The target was a ryanodine receptor Ryr domain-containing protein from Maricaulaceae.

Target sequence: MRGQKIWRRSKLTEPGIDQNRLLLIAHVCHEAMRAYRAALGEDELPPWDEAEPWQVESTLAAVRFRMAHPDAPPGVQHEQWMEEKRASGWRHGAVRDNARKMHPMMMPFNDLPDTEKRKDVLIQKVVDAFLEDV

Starting nanobody, numbered sequentially along the chain: QVQLVESGGGLVQAGGSLRLSCAASGRTFEILRMGWFRQAPGKERDIVAAIYVIDDFKYYADSVKGRFTISRDNAKNTVYLQMNSLKPEDTAVYYCNAKTLLDSILRLRSSWGQGTQVTVSS

Predicted starting complex, target first:
């Protein structure tokens, strides 16, 4: 019975996960996204050292998600984000409206514009580069 | 490290069913994801299905959705692939794979079983 409880828990949920390494990955992800958005002519993200706490936590959540789902296809995190938003009463709207809970990206991943799909893939590729097979 | 032992392959008629098993032993605490891959002659090894330990999220390749079911039995450290409505194109060597976290969140390793042959005759 010893291995039963061990297999139910992931090492990712244990104390002692290297939080500095996690923050490093999140920092690189943030700056990669910042550079990509700039290349697209979109609104510039602040530098990592000036990012709002919610931006930092959002990036960390994305990094942790990818680490927990190695080799998952692109779009898994987007689909889970949509389920969370839908459960909170959000729906699709052509223009973002937080008061009415409408978001233009509330659509299946494969229906997103290519530039938006690539943002998801960018994060995955950066995280994967740190998760080198030993 | 993690060791994987597969079983349940064989010869079956089209439309039939098989259940593959993969028993994991060793440092199973480090497993993030168990999965099944397959390789047909002359083709690359492709993912078939995966189950993620942290949230039980399950992934299926489009070619097997609705026909194959991945599940796990934590008491036995075993993952199963129930394969129903089998087709000749499902013929392949099926491999169990564990993706593990070696010493921190940041280094991963794949461990592979030896493979089990599944042959679907028309």
């Amino acid at each position: 019975m010893r291995g039963q409880k061990i297999w139910r828990r992931s090492k990712l949920t244990e104390p002692g996960i290297d939080q500095n390494r996690l923050l490093l990955i999140a920092h690189v992800c943030h700056e990669a996204m910042r550079a990509y958005r700039a290349a697209l002519g979109e609104d510039e993200l602040p530098p990592w050292d000036e990012a709002e706490p919610w931006q930092v936590e959002s990036t960390l959540a994305a990094v942790r998600f990818r680490m927990a789902h190695p080799d998952a296809p692109p779009g898994v995190q987007h689909e889970q984000w949509m389920e969370e938003k839908r459960a909170s009463g959000w729906r699709h709207g052509a223009v973002r409206d937080n008061a009415r809970k409408m978001h233009p990206m509330m659509m299946p991943f494969n229906d997103l514009p290519d530039t938006e799909k690539r943002k998801d893939v960018l994060i995955q590729k950066v995280v994967d580069a740190f998760l080198e097979d030993v | 490290q993690v060791q994987l032992v597969e079983s349940g392959g064989g010869l079956v008629q089209a439309g039939g069913s098989l259940r593959l098993s993969c028993a994991a032993s060793g440092r199973t605490f480090e497993i993030l994801r168990m999965g099944w891959f397959r390789q047909a002659p002359g083709k690359e090894r492709d993912i078939v299905a995966a189950i993620y330990v942290i949230d039980d999220f399950k992934y299926y390749a489009d070619s097997v959705k609705g026909r194959f079911t991945i599940s796990r039995d934590n008491a036995k450290n075993t993952v199963y692939l129930q394969m129903n409505s089998l087709k000749p194109e499902d013929t392949a060597v099926y491999y169990c794979n564990a993706k593990t976290l070696l010493d921190s969140i940041l280094r991963l390793r794949s461990s592979w079983g030896q493979g089990t042959q599944v042959t679907v005759s028309s």

Every structure and outcome here came from a computer's prediction of the interface, and none from the bench.

## Variant 1: positions 29 and 57

Following F29→S/F57→R, the target was predicted to be bound far worse than by the starting design. Our F29 had rested against the target's I6, S10, K11 and E14, and our F57 against its H69 and V76. With both rings gone, no reliable pose emerged, and we couldn't tell which replacement was responsible.

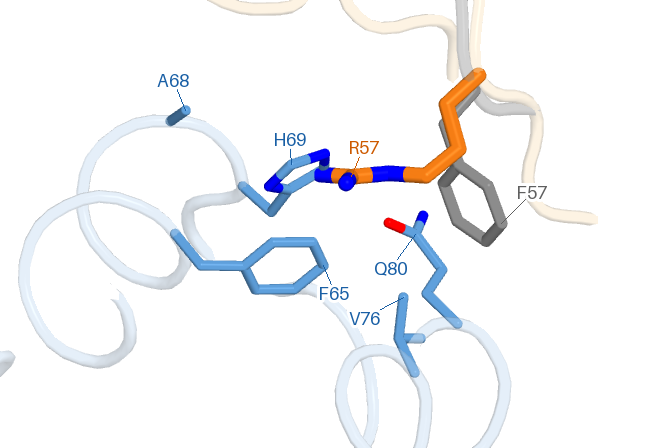
F57→R laid onto the earlier pose, with the old side chain gray, the new one orange, and target residues, including H69 and V76, blue. The close-ups each come from a single predicted structure, whose polar contacts are dashed; the text follows the consensus of the predictions, so the two can differ.

## Variant 2: positions 54 and 108

Predicted consequence of I54→E/L108→W: greatly strengthened binding. In CDR3, L108 had packed only against the target's L131. Tryptophan spread across target residues R66, M67, P70, D128, L131 and E132, and hydrogen-bonded to the M67 backbone. Meanwhile, position 54 traded the target's A68 for a hydrogen bond to S10, and the pose shifted. The broad ring looked like the better fit, though either replacement could have contributed. This became the current lead.

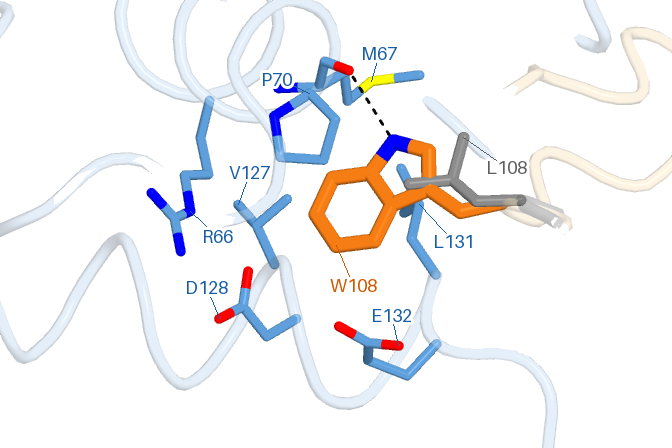
L108→W beside target M67, P70 and L131.

## Variant 3: position 101

The modelled effect of L101→T on binding, judged against the current lead, was a large reduction. This CDR3 leucine had lain against the target's K11 and M67; with threonine, no dependable pose was found. A shorter, more polar side chain probably couldn't supply that greasy contact.

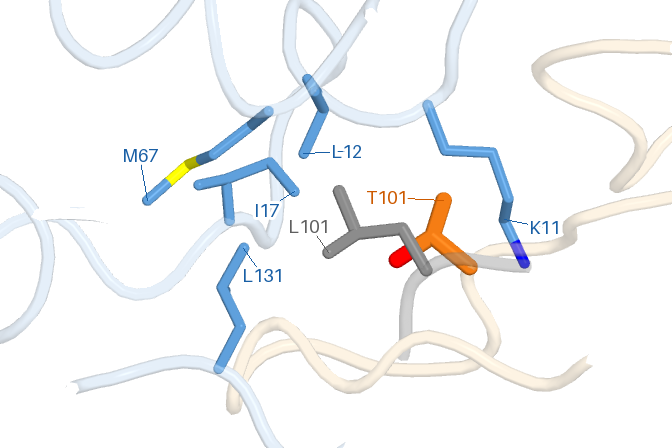
L101→T near target K11 and M67.

## Variant 4: position 103

Following D103→R, the target was expected to be bound better than by the current lead. Aspartate had formed a salt bridge with the target's K11. Arginine paired with target E14 instead, hydrogen-bonded to the backbone of K11, E14 and P15, and packed on I17, while its own backbone bonded to D18. That acidic loop plausibly preferred a neighbor without negative charge. We carried R103 forward.

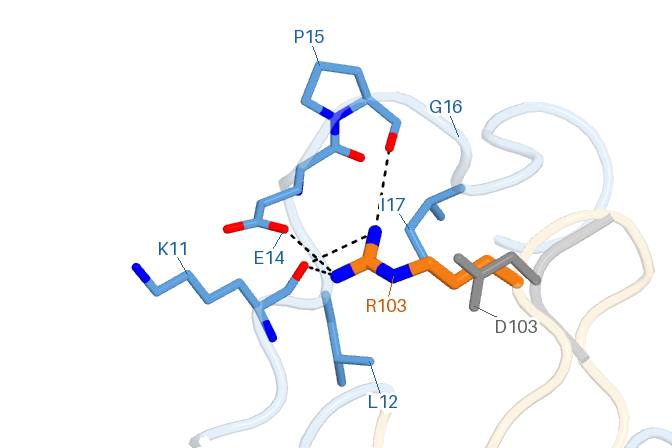
D103→R beside target K11, E14, P15 and I17.

## Variant 5: positions 27 and 29

Computed consequence of R27→G/F29→Y: essentially preserved binding. Both sat in CDR1. Position 27 had no steady contact before or after, and either ring at 29 merely grazed the target's I6. Apparently little rested on them in this pose, and the current lead stayed.

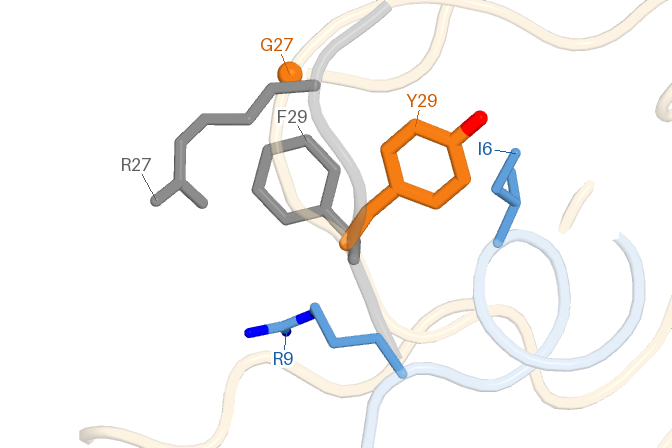
R27→G/F29→Y near target I6 and R9.

## Variant 6: position 108

The predicted effect of W108→A on binding, relative to the current lead, was a reduction. Alanine kept the backbone hydrogen bond to the target's L131, but lost the ring's packing and its bond to target M67. Here was a single replacement showing that the tryptophan side chain itself contributed.

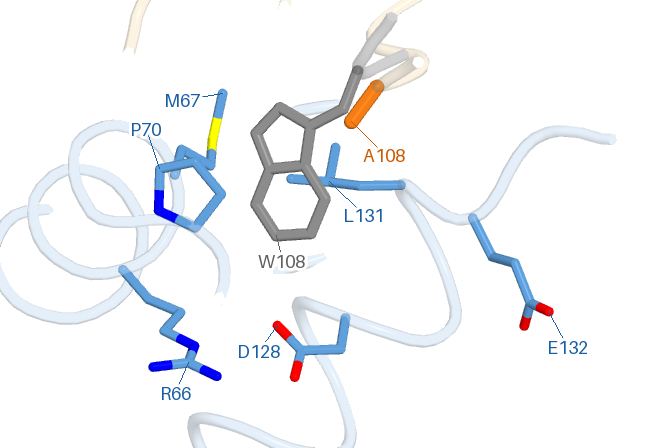
W108→A facing target M67, P70 and L131.

## Variant 7: positions 53 and 106

Following V53→Q/L106→F, the target was predicted to be bound about as well as by the current lead. In CDR2, glutamine gave up valine's contact with the target's W7. In CDR3, phenylalanine held on to target R21, L22 and M67, left I17, and reached D18, I25 and L131. There seemed to be room for a ring, but with no net gain we kept neither replacement.

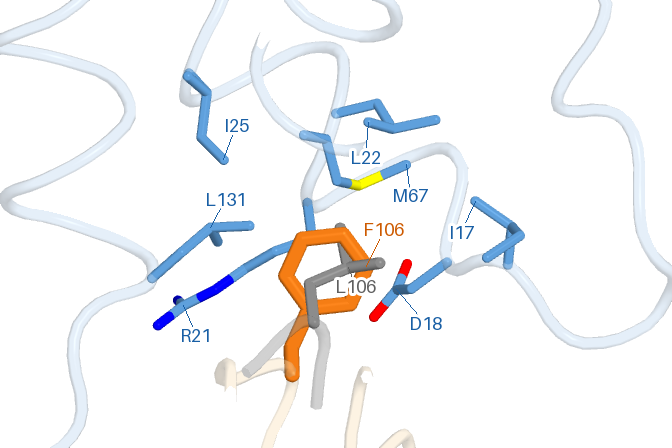
L106→F among target R21, L22, I25 and M67.

## Variant 8: positions 32 and 52

Modelled consequence of L32→Y/Y52→L: severely weakened binding. Our CDR2 tyrosine had packed on the target's H69, P70 and A72, hydrogen-bonding to the backbone of the latter two. Leucine, with no hydroxyl to offer, only brushed target A68. Position 32 also moved from P70 to A68 as the pose shifted. Losing hold of that loop was the likely cost, though the two replacements weren't separated.

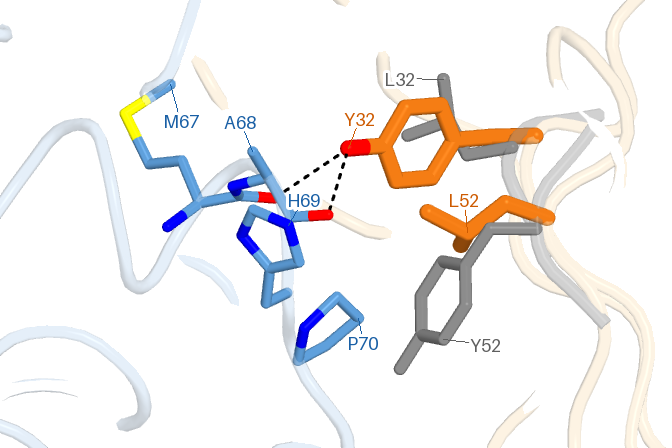
L32→Y/Y52→L near target A68, H69 and P70, with the old binder laid onto the new pose.

## Variant 9: positions 103 and 107

The expected effect of R103→K/R107→Y on binding, compared with the current lead, was roughly neutral. Lysine retained the salt bridge to the target's E14 and the packing on I17, without arginine's side-chain bonds to the loop backbone. At 107, a hydrogen bond to the target's E132 backbone gave way to packing on R21 and D133. Both arginines looked replaceable, but they stayed.

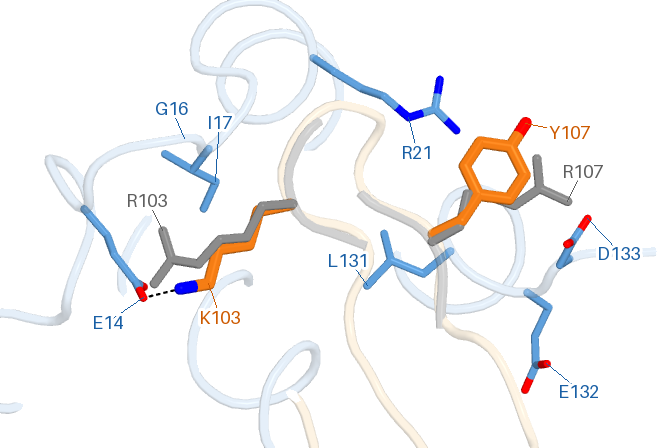
R103→K/R107→Y near target E14, I17, R21 and D133.

## Variant 10: positions 54 and 107

Following E54→R/R107→H, the target was modelled as bound about as well as by the current lead. The pose shifted, and position 54 left the target's A68 for L12 and a salt bridge with E14. Histidine only skimmed target R21 and F130 through D133. So even a charge reversal was tolerated in this pairing, though we didn't adopt it.

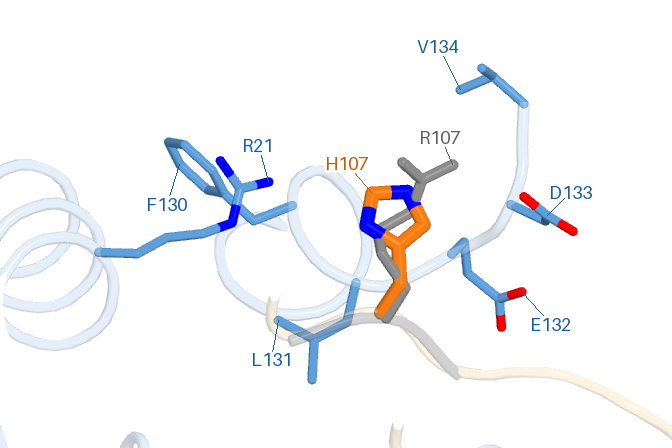
R107→H near target R21, E132 and D133.

## Variant 11: positions 29 and 103

Predicted consequence of F29→G/R103→N: largely preserved binding. Glycine made a backbone hydrogen bond to the target's K11, while asparagine kept only the packing on target I17. Notice that the E14 salt bridge vanished at no evident cost. Perhaps removing aspartate had been the real benefit at 103, or perhaps glycine compensated. The current lead was unchanged.

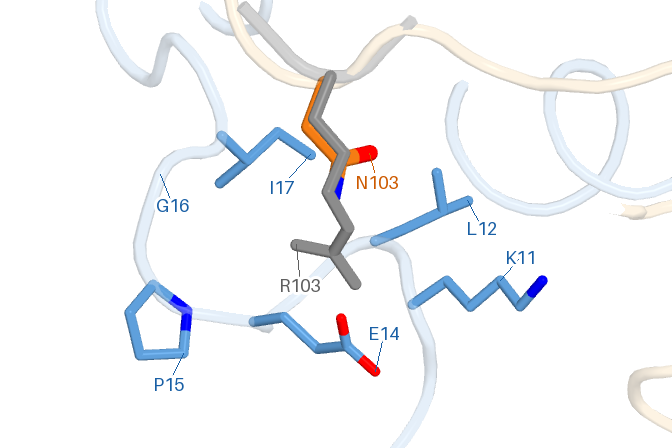
R103→N beside target E14 and I17.

## Variant 12: positions 52 and 103

The computed effect of Y52→D/R103→Y on binding, set against the current lead, was a steep reduction. Aspartate touched only the target's H69, losing P70 and A72, and the pose moved. Tyrosine at 103 kept just target I17, as the tolerated asparagine had. That pointed toward the loss of Y52, without proving it.

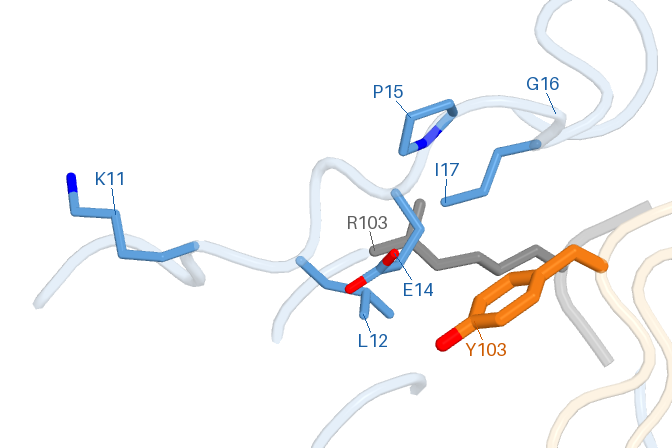
R103→Y beside target E14 and I17.

## Variant 13: position 108

Following W108→G, the target was predicted to be bound worse than by the current lead. Our backbone still bonded to the target's L131 and now also to V134, but the ring's contacts were gone and the pose shifted. As with alanine, backbone pairing apparently couldn't make up for the missing side chain.

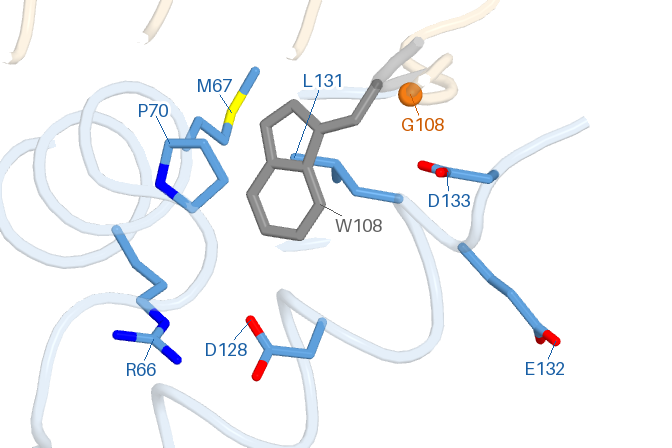
W108→G facing target M67, P70 and L131.

## Variant 14: positions 99 and 108

Expected consequence of K99→N/W108→Y: greatly weakened binding. In CDR3, asparagine still touched the target's P70 but lost lysine's salt bridge to D71. Tyrosine preserved the bond to the target's M67 backbone and the packing on P70 and L131, while no longer packing on M67, D128 or E132. Since removing the ring outright had cost less, the lost charge was a reasonable suspect.

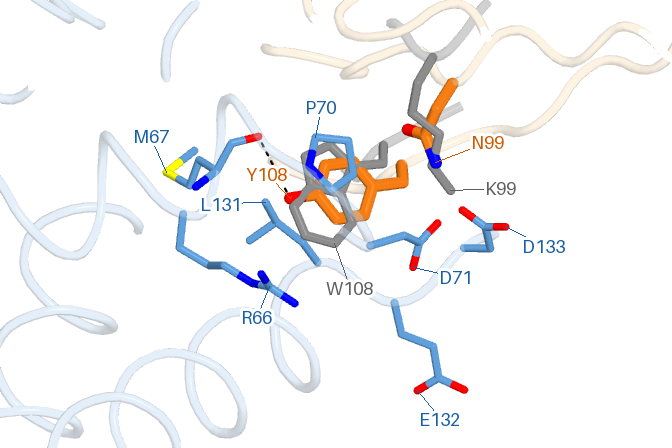
K99→N/W108→Y near target M67, P70, D71 and L131.

## Variant 15: positions 31 and 55

The predicted effect of I31→S/D55→T on binding, judged against the current lead, was an improvement. Serine gave up CDR1 packing on the target's W7. In CDR2, threonine kept the hydrogen bond to target H69, exchanged the one to Q80 for packing, and reached F65. Its methyl group may have suited that partly nonpolar spot. Our K99 also gained a salt bridge to target D133. Neither replacement was tested alone, and both went forward.

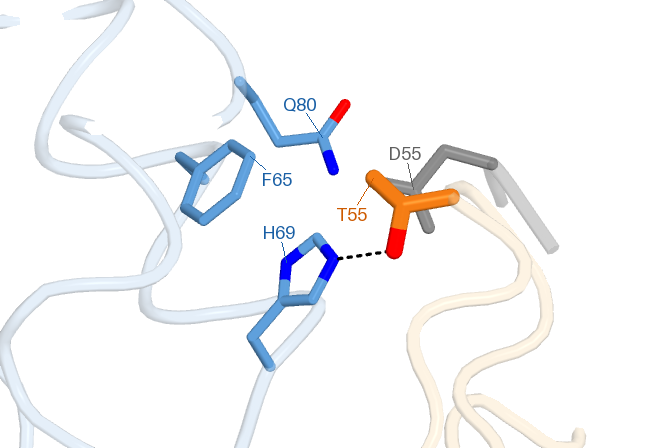
D55→T beside target F65, H69 and Q80.

## Variant 16: positions 99 and 108

Following K99→H/W108→Y, the target was expected to be bound far worse than by the current lead. Histidine, usually uncharged, hydrogen-bonded to the target's D133 but lost the salt bridges to both D71 and D133. Tyrosine again lacked the packing on target M67 and D128. Charge at 99 probably mattered, although both replacements there had come with Y108.

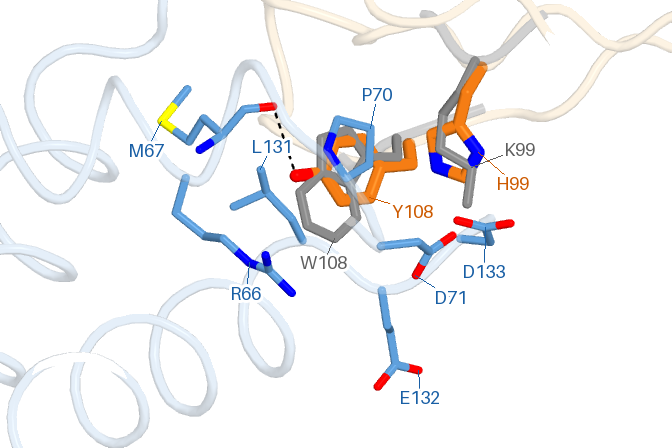
K99→H/W108→Y near target P70, D71, L131 and D133.

## What the predictions favored

The best design was variant 15, carrying I31→S/I54→E/D55→T/D103→R/L108→W. It had a confidently modelled interface and was predicted to bind far better than the start.

Its sequence: QVQLVESGGGLVQAGGSLRLSCAASGRTFESLRMGWFRQAPGKERDIVAAIYVETDFKYYADSVKGRFTISRDNAKNTVYLQMNSLKPEDTAVYYCNAKTLLRSILRWRSSWGQGTQVTVSS

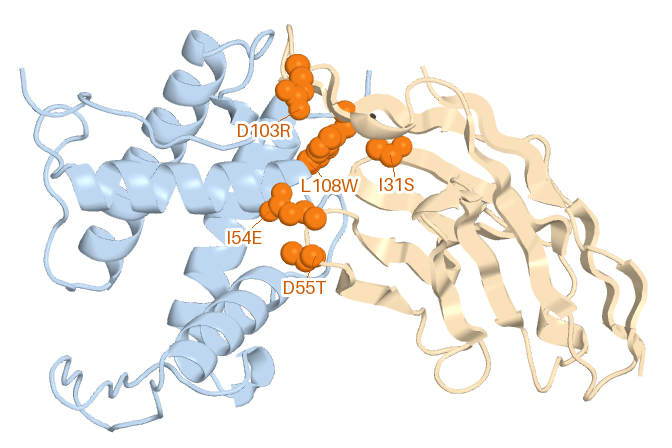
The whole final complex, with the target pale blue, the binder pale orange, and side chains that differ from the start as orange spheres.

So what did this target want? The predictions favored a firm hold on its M67 to P73 stretch and its C-terminal end. The clearest evidence was for two CDR3 residues: tryptophan at 108, covering target M67, P70 and L131, and hydrophobic leucine at 101, against target L12 and M67. Paired replacements also supported tyrosine at 52, bonding to the target's P70 and A72 backbone, and positively charged lysine at 99, between target D71 and D133.

Beside the target's acidic E14 loop, arginine at 103 beat aspartate, with lysine and asparagine tolerated in pairs. Threonine at 55, together with serine at 31, was favored too. Positions 27, 29, 53, 54, 106 and 107 looked more forgiving once the pose had shifted. What the predictions argued against was shrinking 108, putting threonine at 101, returning aspartate to 103 and, less certainly, giving up the tyrosine at 52 or the charge at 99.